# Shaping a minibinder for a Cardinium glutathione peroxidase

The starting design is an 83-residue helical minibinder that lays its second and third helices against a glutathione peroxidase from unclassified Candidatus Cardinium. Nobody has measured binding here: every structure and outcome is a computed prediction.

Target sequence: MHTNTAKDFSFTLLDGTLFKFSNQDVLVVNTASQCGFARQFNALQELHDRYHAQGFTVLGVSSQSFRKQEFDQPCEIAAAIKNKCNRVTFPITQLAAVRGKSIHPFYAWAATQVSLLGRPKWNFHKYLIGKDGRCITWFSSVTDPLAPNVIDAVEAALANQ

Starting binder: MLSRKELREKIQKIERNFMKGAMKAAEEGVDDEELVDKMDEDFEEVYPHLDNDKEIAEKVEKLEKKAEKVLKKIKKIQKRRKQ

Predicted starting complex, target first:
């Protein structure tokens, strides 16, 4: 019997290419460029810059699931993110639903991997996925990507081979 | 737009309602999914107002962590009853 991990799922990126979970630690964040929390793009980029060479990636999942605070078209999304953060280098997906009936398969799976309160409640919710594709933990929408608990969790995941 | 006072009051009400529902879940085995769905709805009314209010954001984060601990305790109680 096949046991599902994050490696069973994929996202289409803004440029149309496919993102697949590999042997990297991934912070999966549902983003919305028109949200007041969009200032977190800068902290997410710094987190990505700090750890990417060690096998860590931020994945921004574009979502309209909370108050439709994201544009419809990939080019609009890319432009809006650039306006919030001068230079984003981590992968950004095309629109995916993170809740509700049309929920993306990754998010449907991730919801089974955490407590009921660990599911996305707003934009900029975070799942930390380990190299083996298991869900390590989640972080609130209000938690800064550079908060001590996020840093500690990312470093612990990187140390775990 | 809600004032800081109104946001504090909403957060306190969310906490009270969650704790009441948690007690029922622990005592009567009421569905945890319904309890969390209600809390998620309540939070969605608060989150749009948090982007520049660090004090209120910290209160929300603390409440989320407290609620997660309470749910873990409820799961242990319900597991014992089924055994």
């Amino acid at each position: 019997m096949h046991t599902n991990t994050a490696k069973d799922f994929s996202f289409t990126l803004l440029d149309g290419t496919l993102f697949k979970f590999s042997n990297q630690d991934v912070l999966v964040v549902n983003t919305a460029s028109q949200c007041g929390f969009a200032r977190q793009f800068n902290a997410l980029q710094e987190l990505h810059d700090r750890y990417h060479a060690q096998g860590f990636t931020v994945l921004g999942v574009s979502s309209q699931s909370f108050r439709k605070q994201e544009f419809d078209q990939p080019c609009e999304i890319a432009a809006a993110i650039k306006n919030k953060c001068n230079r984003v280098t981590f992968p950004i997906t095309q629109l995916a639903a993170v809740r509700g009936k049309s929920i993306h398969p990754f998010y449907a799976w991730a919801a089974t991997q955490v407590s009921l309160l660990g599911r996305p409640k707003w934009n900029f919710h975070k799942y930390l996925i380990g190299k083996d594709g298991r869900c390590i933990t989640w972080f609130s929408s209000v938690t800064d990507p550079l908060a001590p608990n996020v840093i500690d969790a990312v470093e612990a995941a990187l140390a775990n081979q | 737009m809600l004032s800081r006072k109104e946001l504090r009051e909403k957060i306190q009400k969310i906490e009270r309602n969650f704790m009441k529902g948690a007690m029922k879940a622990a005592e009567e085995g009421v569905d945890d999914e319904e309890l969390v769905d209600k809390m998620d709805e309540d939070f969605e009314e608060v989150y749009p107002h948090l982007d520049n209010d660090k004090e209120i954001a910290e209160k929300v984060e603390k409440l989320e962590k407290k609620a997660e601990k309470v749910l873990k305790k409820i799961k242990k109680i319900q597991k014992r009853r089924k055994q």

The binder's Tyr47 nestles among the target's Phe37, Lys121, Trp122, Ser141 and Val142. Binder residues Val36 and Leu71 cover the target's Leu116 and Leu117, while the binder's Glu33 and Asp37 pair with target Arg119, and its Glu44 with target Arg99. All mutations below are in the binder.

## Step 1: D40F and K65V

What happens when two charged side chains become hydrophobic? Binding is predicted to weaken greatly. Asp40 in helix 2 rests against the target's Lys121, and Lys65 in helix 3 grazes target Asn149. The mutant cannot be placed reliably, so there are no new contacts to explain the loss.

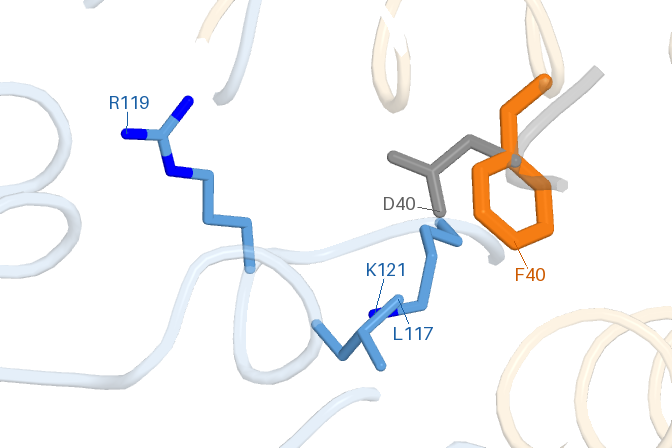
D40F near target Leu117, Arg119 and Lys121, with the old side chain gray, the new one orange and target residues blue. Dashes in these pictures mark polar contacts in a single prediction; the text follows the consensus of the predictions, so the two can differ.

## Step 2: P48A and E68D

How do two smaller residues fare? The design is predicted to bind far better, and both mutations are carried forward. Ala48 sits more lightly on the target's Trp122 than proline does. Asp68 keeps the hydrogen bond to target Ser115 but lets go of Trp138, and the binder's Glu45 gains a salt bridge to target Arg67. Removing proline may relax helix 2, though neither mutation is tested alone.

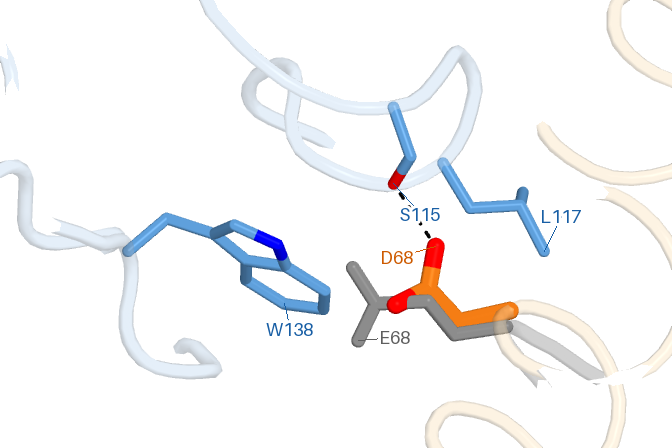
E68D beside target Ser115, Leu117 and Trp138.

## Step 3: F43D and E61R

Can position 43 take an acid and position 61 a base? Predicted binding is much weaker than for the best design so far. Asp43 hardly reaches the target's Lys121, which Phe43 leans against. Arg61 still meets target Val142 but lacks glutamate's hydrogen bond to Thr143. Salt bridges to target Arg119 and Arg67 also disappear.

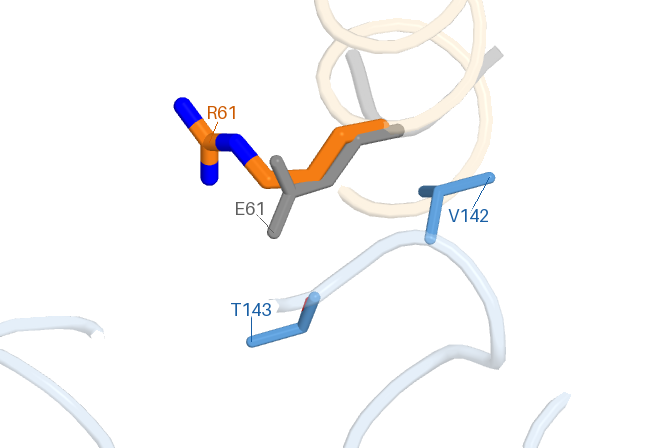
E61R beside target Val142 and Thr143.

## Step 4: D40N and F43L

What about an amide and a leucine in helix 2? Predicted binding is essentially unchanged, and neither is kept. Asn40 trades aspartate's salt bridge with target Arg119 for contact with Lys121, which Leu43 only brushes. The binder's Asp37 loses Arg119 too, suggesting that these bridges are dispensable here.

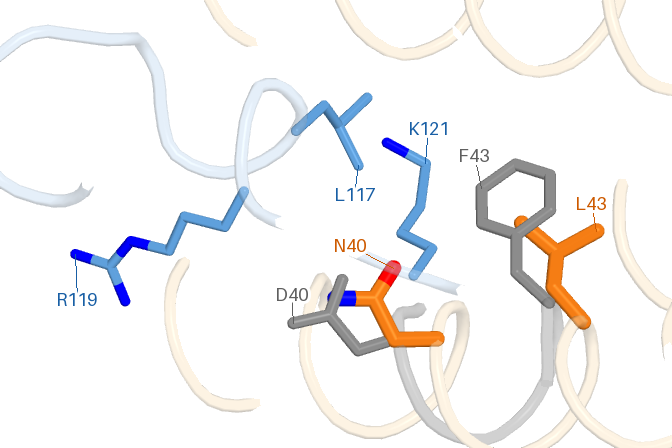
D40N and F43L near target Leu117, Arg119 and Lys121.

## Step 5: F43H and L71D

Can polar residues replace two hydrophobic ones? Together they are predicted to weaken binding sharply. His43 preserves the contact with target Lys121, but Asp71 leaves the target's Leu117 to hydrogen-bond with Ser115. A short, charged side chain may be poor cover for that leucine, although histidine could share the cost.

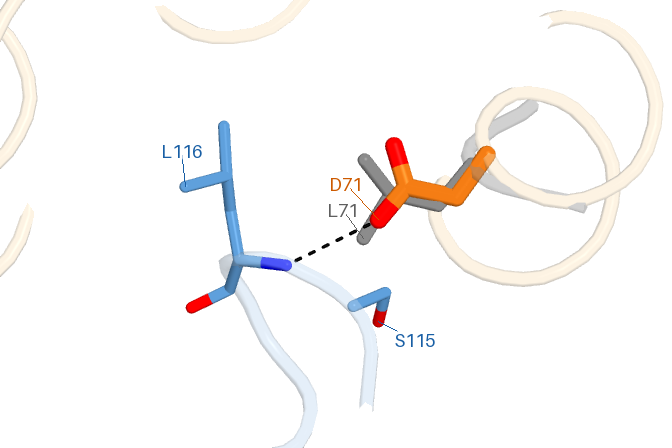
L71D near target Ser115 and Leu116, with the old binder laid onto the new pose.

## Step 6: E44Y and D68T

What follows when two interface acids become neutral? The design is predicted to bind much worse. Tyr44 still lies against the target's Phe66 and Trp122, but offers a hydrogen bond to Arg67 in place of glutamate's salt bridges to Arg67 and Arg99. Thr68 drops the hydrogen bond to target Ser115. Either loss could matter.

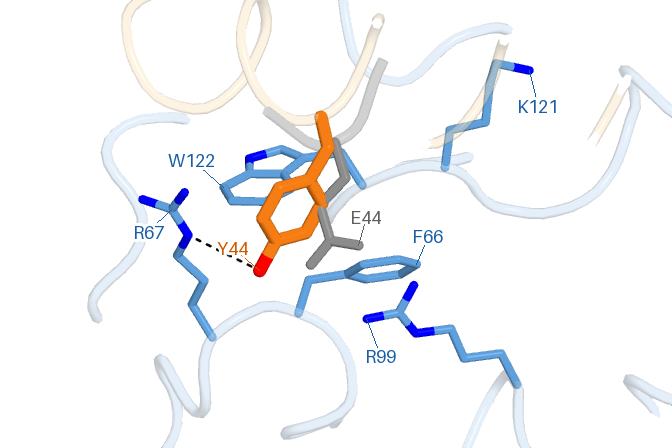
E44Y among target Phe66, Arg67, Arg99, Lys121 and Trp122.

## Step 7: A48E and E64W

Is there room for larger side chains? A steep fall in binding is predicted. Glu48 adds a salt bridge to target Arg67, and Trp64 reaches target Leu117 while staying against Lys121. However, Glu64's hydrogen bond to target Ser140 goes, as do the bridges to Arg119. New contacts need not make up for those they displace.

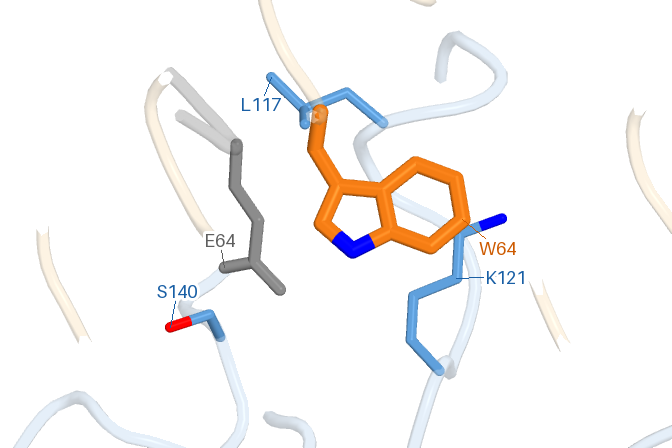
E64W beside target Leu117, Lys121 and Ser140.

## Step 8: V36L and D40E

What does an extra carbon at each site do? It is predicted to weaken binding. Leu36 meets target Leu116 as valine does, and Glu40 keeps the bridge to target Arg119. The binder's Asp37 loses its own bridge, but that happens harmlessly in step 4, so the contacts leave this result unexplained.

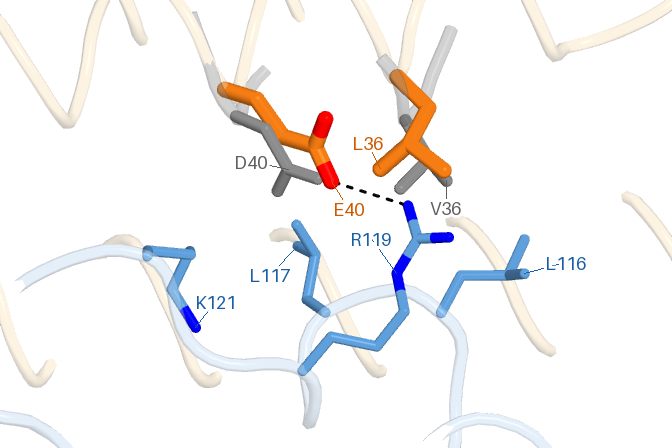
V36L and D40E near target Leu116, Leu117, Arg119 and Lys121.

## Step 9: Y47G and A48E

How does the interface respond to glycine beside glutamate? It is predicted to bind far worse, with no dependable placement on the target. Glycine removes the ring that spans target Phe37, Trp122 and Val142, along with its hydrogen bond to Ser140. That seems costly, but A48E also features in the loss at step 7.

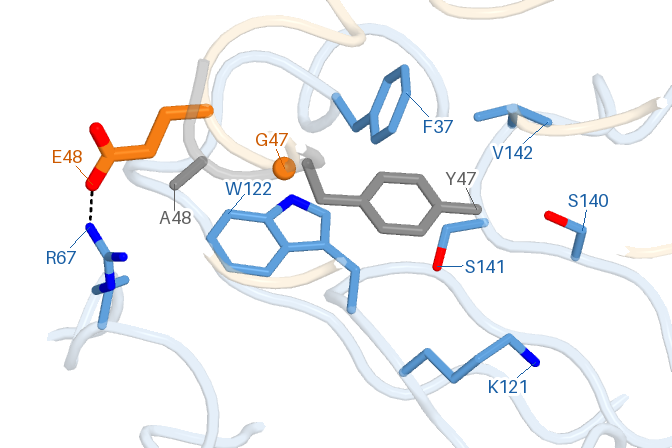
Y47G and A48E near target Phe37, Arg67, Lys121, Trp122, Ser140 and Val142.

## Step 10: D37T and Y47N

Can small polar residues serve at these sites? The pair is predicted to weaken binding greatly. Thr37 gives up the bridge to target Arg119. Asn47 touches target Trp122 and hydrogen-bonds to the backbone of Lys121, but no longer reaches Phe37, Ser140, Ser141 or Val142. Together with step 9, this suggests that the site needs a large ring.

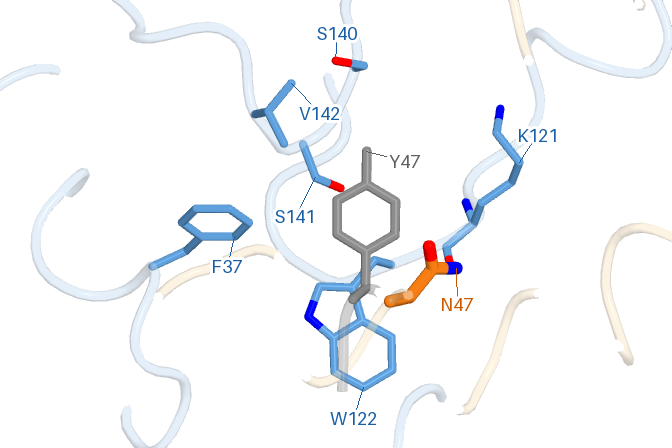
Y47N among target Phe37, Lys121, Trp122, Ser140 and Val142.

## Step 11: M39F and V60I

What comes of bulkier hydrophobic residues in both helices? They are predicted to strengthen binding, and both join the best design so far. The binder's Phe39 keeps methionine's contact with target Leu117 and adds Lys121. Isoleucine at 60 reaches target Val142, where valine makes no steady contact. Both plausibly bury more nonpolar surface.

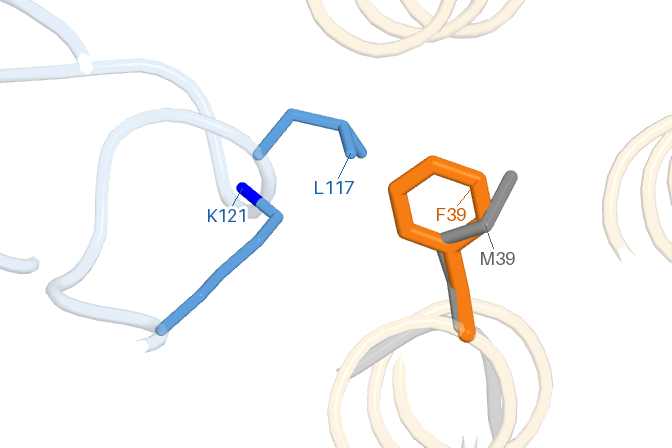
M39F beside target Leu117 and Lys121.

## Step 12: F43M and L71E

How do methionine and glutamate suit these positions? The design is predicted to bind better, and both are kept. Met43, like the phenylalanine it replaces, only skims target Lys121. Glu71 retains target Leu117 and adds Leu116, while the binder's Lys72 meets target Ser115. Unlike aspartate in step 5, glutamate may be long enough to cover the leucines while keeping its charge exposed.

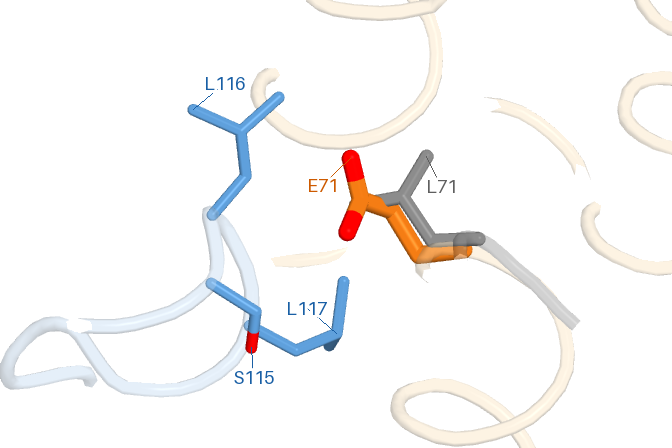
L71E beside target Ser115, Leu116 and Leu117.

## Step 13: L50M and N52G

Does reshaping the loop between helices 2 and 3 matter? Predicted binding hardly moves, and the mutations are dropped. Met50 adds target Val142 to leucine's contact with Phe37. Gly52 largely releases target Arg39, and the binder's Asp51 loses its backbone hydrogen bond to that arginine.

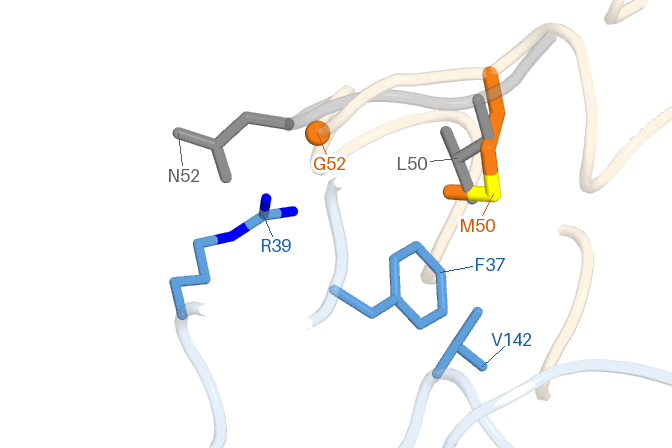
L50M and N52G near target Phe37, Arg39 and Val142.

## Step 14: E58R and K76A

What if charges change along helix 3? The design is predicted to bind about as well, so neither mutation stays. Both positions lack steady target contact before and after, which probably explains their tolerance.

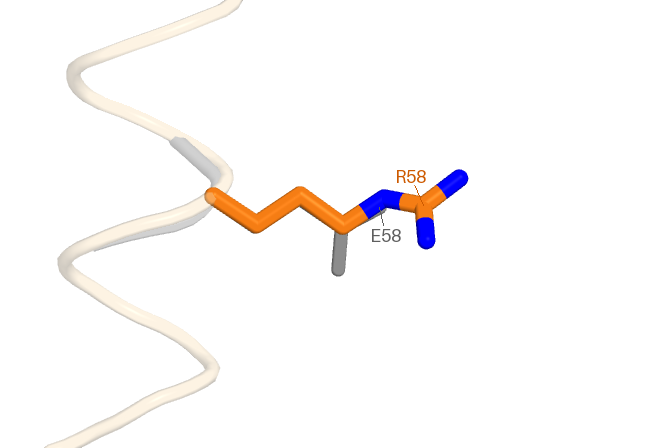
E58R, with no target residue close enough to draw.

## Step 15: N52G and K79R

How does the loop glycine fare with another partner? No real change in binding is predicted, and the pair is set aside. Gly52 again loosens contact with target Arg39, while position 79 stays clear of the target. Asparagine therefore seems optional at 52.

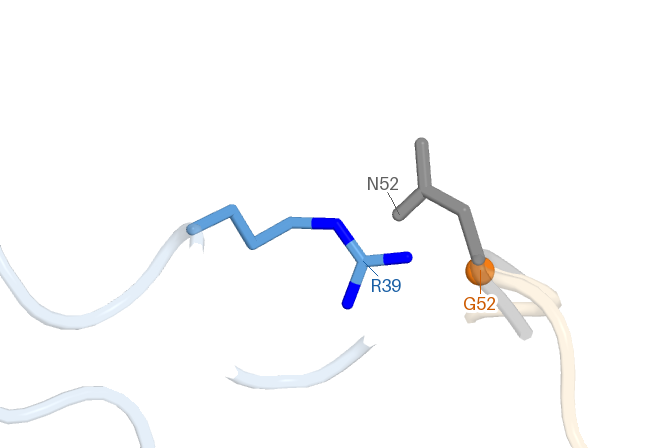
N52G beside target Arg39.

## Step 16: D31S and K73R

What do a loop serine and a helix 3 arginine contribute? Predicted binding stays level, and neither is adopted. Old and new side chains alike make no lasting contact with the target.

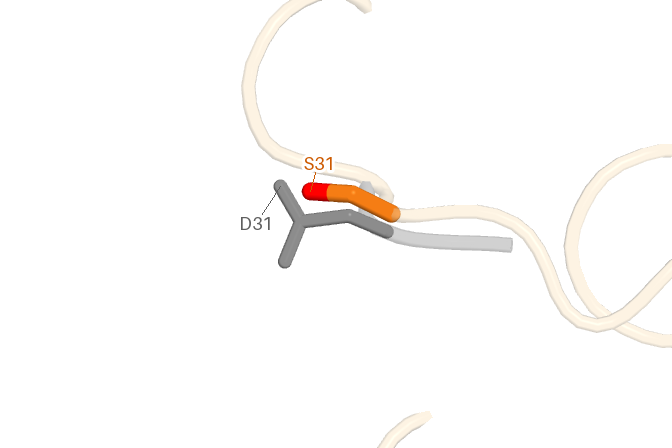
D31S, with no target residue near enough to show.

## Step 17: E34K and D40S

Can helix 2 spare two acids? The predicted binding is about the same, leaving the best design so far in place. Position 34 stays off the interface, and Ser40 rests against target Lys121 as aspartate does. As in step 4, position 40 appears not to need a charge.

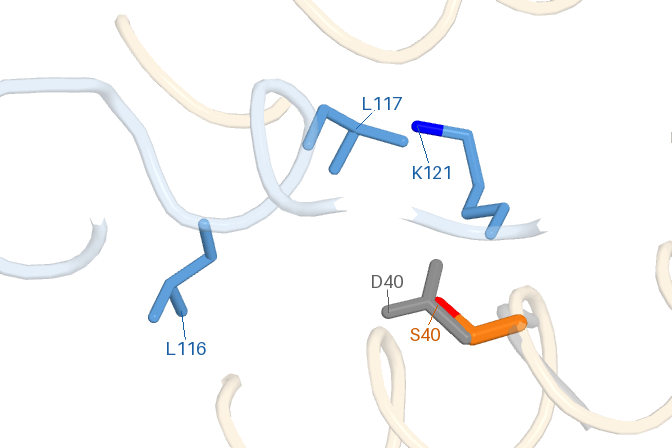
D40S near target Leu116, Leu117 and Lys121.

## Step 18: E45K and L50M

What does a charge reversal do alongside the loop methionine? The design is predicted to bind worse, and both mutations are discarded. Lys45 loses glutamate's bridge to target Arg67, the binder shifts, and Met50 loses target Phe37. Since L50M is tolerated in step 13, a positive charge facing arginine is the likelier cause.

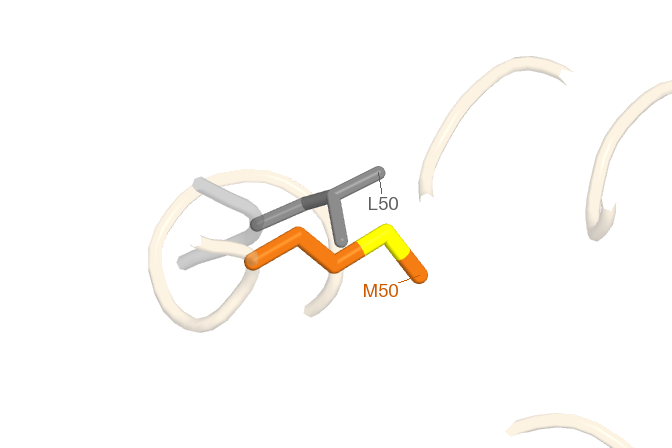
L50M, with the old binder laid onto the new pose and no target residue close enough to draw.

## The resulting design

The best design overall comes from step 12 and carries M39F, F43M, P48A, V60I, E68D and L71E. It has a confidently modelled interface and is predicted to bind far better than the start.

Final binder: MLSRKELREKIQKIERNFMKGAMKAAEEGVDDEELVDKFDEDMEEVYAHLDNDKEIAEKIEKLEKKADKVEKKIKKIQKRRKQ

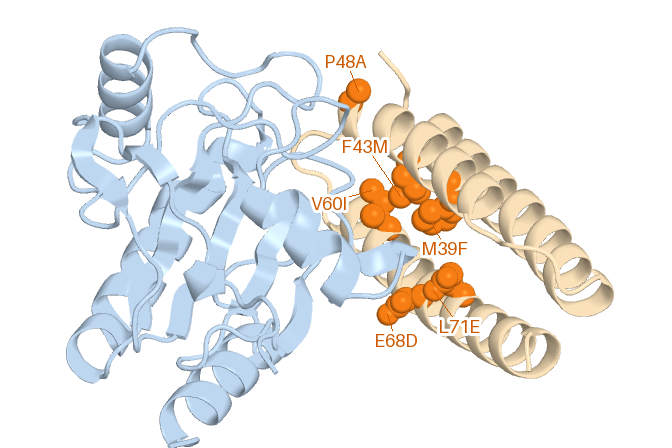
The whole complex, with the target pale blue, the binder pale orange and side chains that differ from the start as orange spheres.

## What this target wants

The predictions favor a large aromatic residue at binder position 47, spanning target Phe37, Trp122 and Val142, with its hydroxyl bonded to Ser140. They also favor nonpolar cover from the binder's Val36 and Phe39 over target Leu117, and from Ile60 over target Val142. Position 43 does well with methionine, 48 with alanine, and 71 with a side chain long enough to reach the target's leucines.

Acids suit binder positions 44 and 45, facing target Arg67 and Arg99, and positions 61, 64 and 68, which hydrogen-bond to target Thr143, Ser140 and Ser115 respectively.

Because the mutations come in pairs, the cautions are inferences: avoid shrinking Tyr47, removing those acids, enlarging positions 40 or 48, or placing short polar residues at 43 or 71.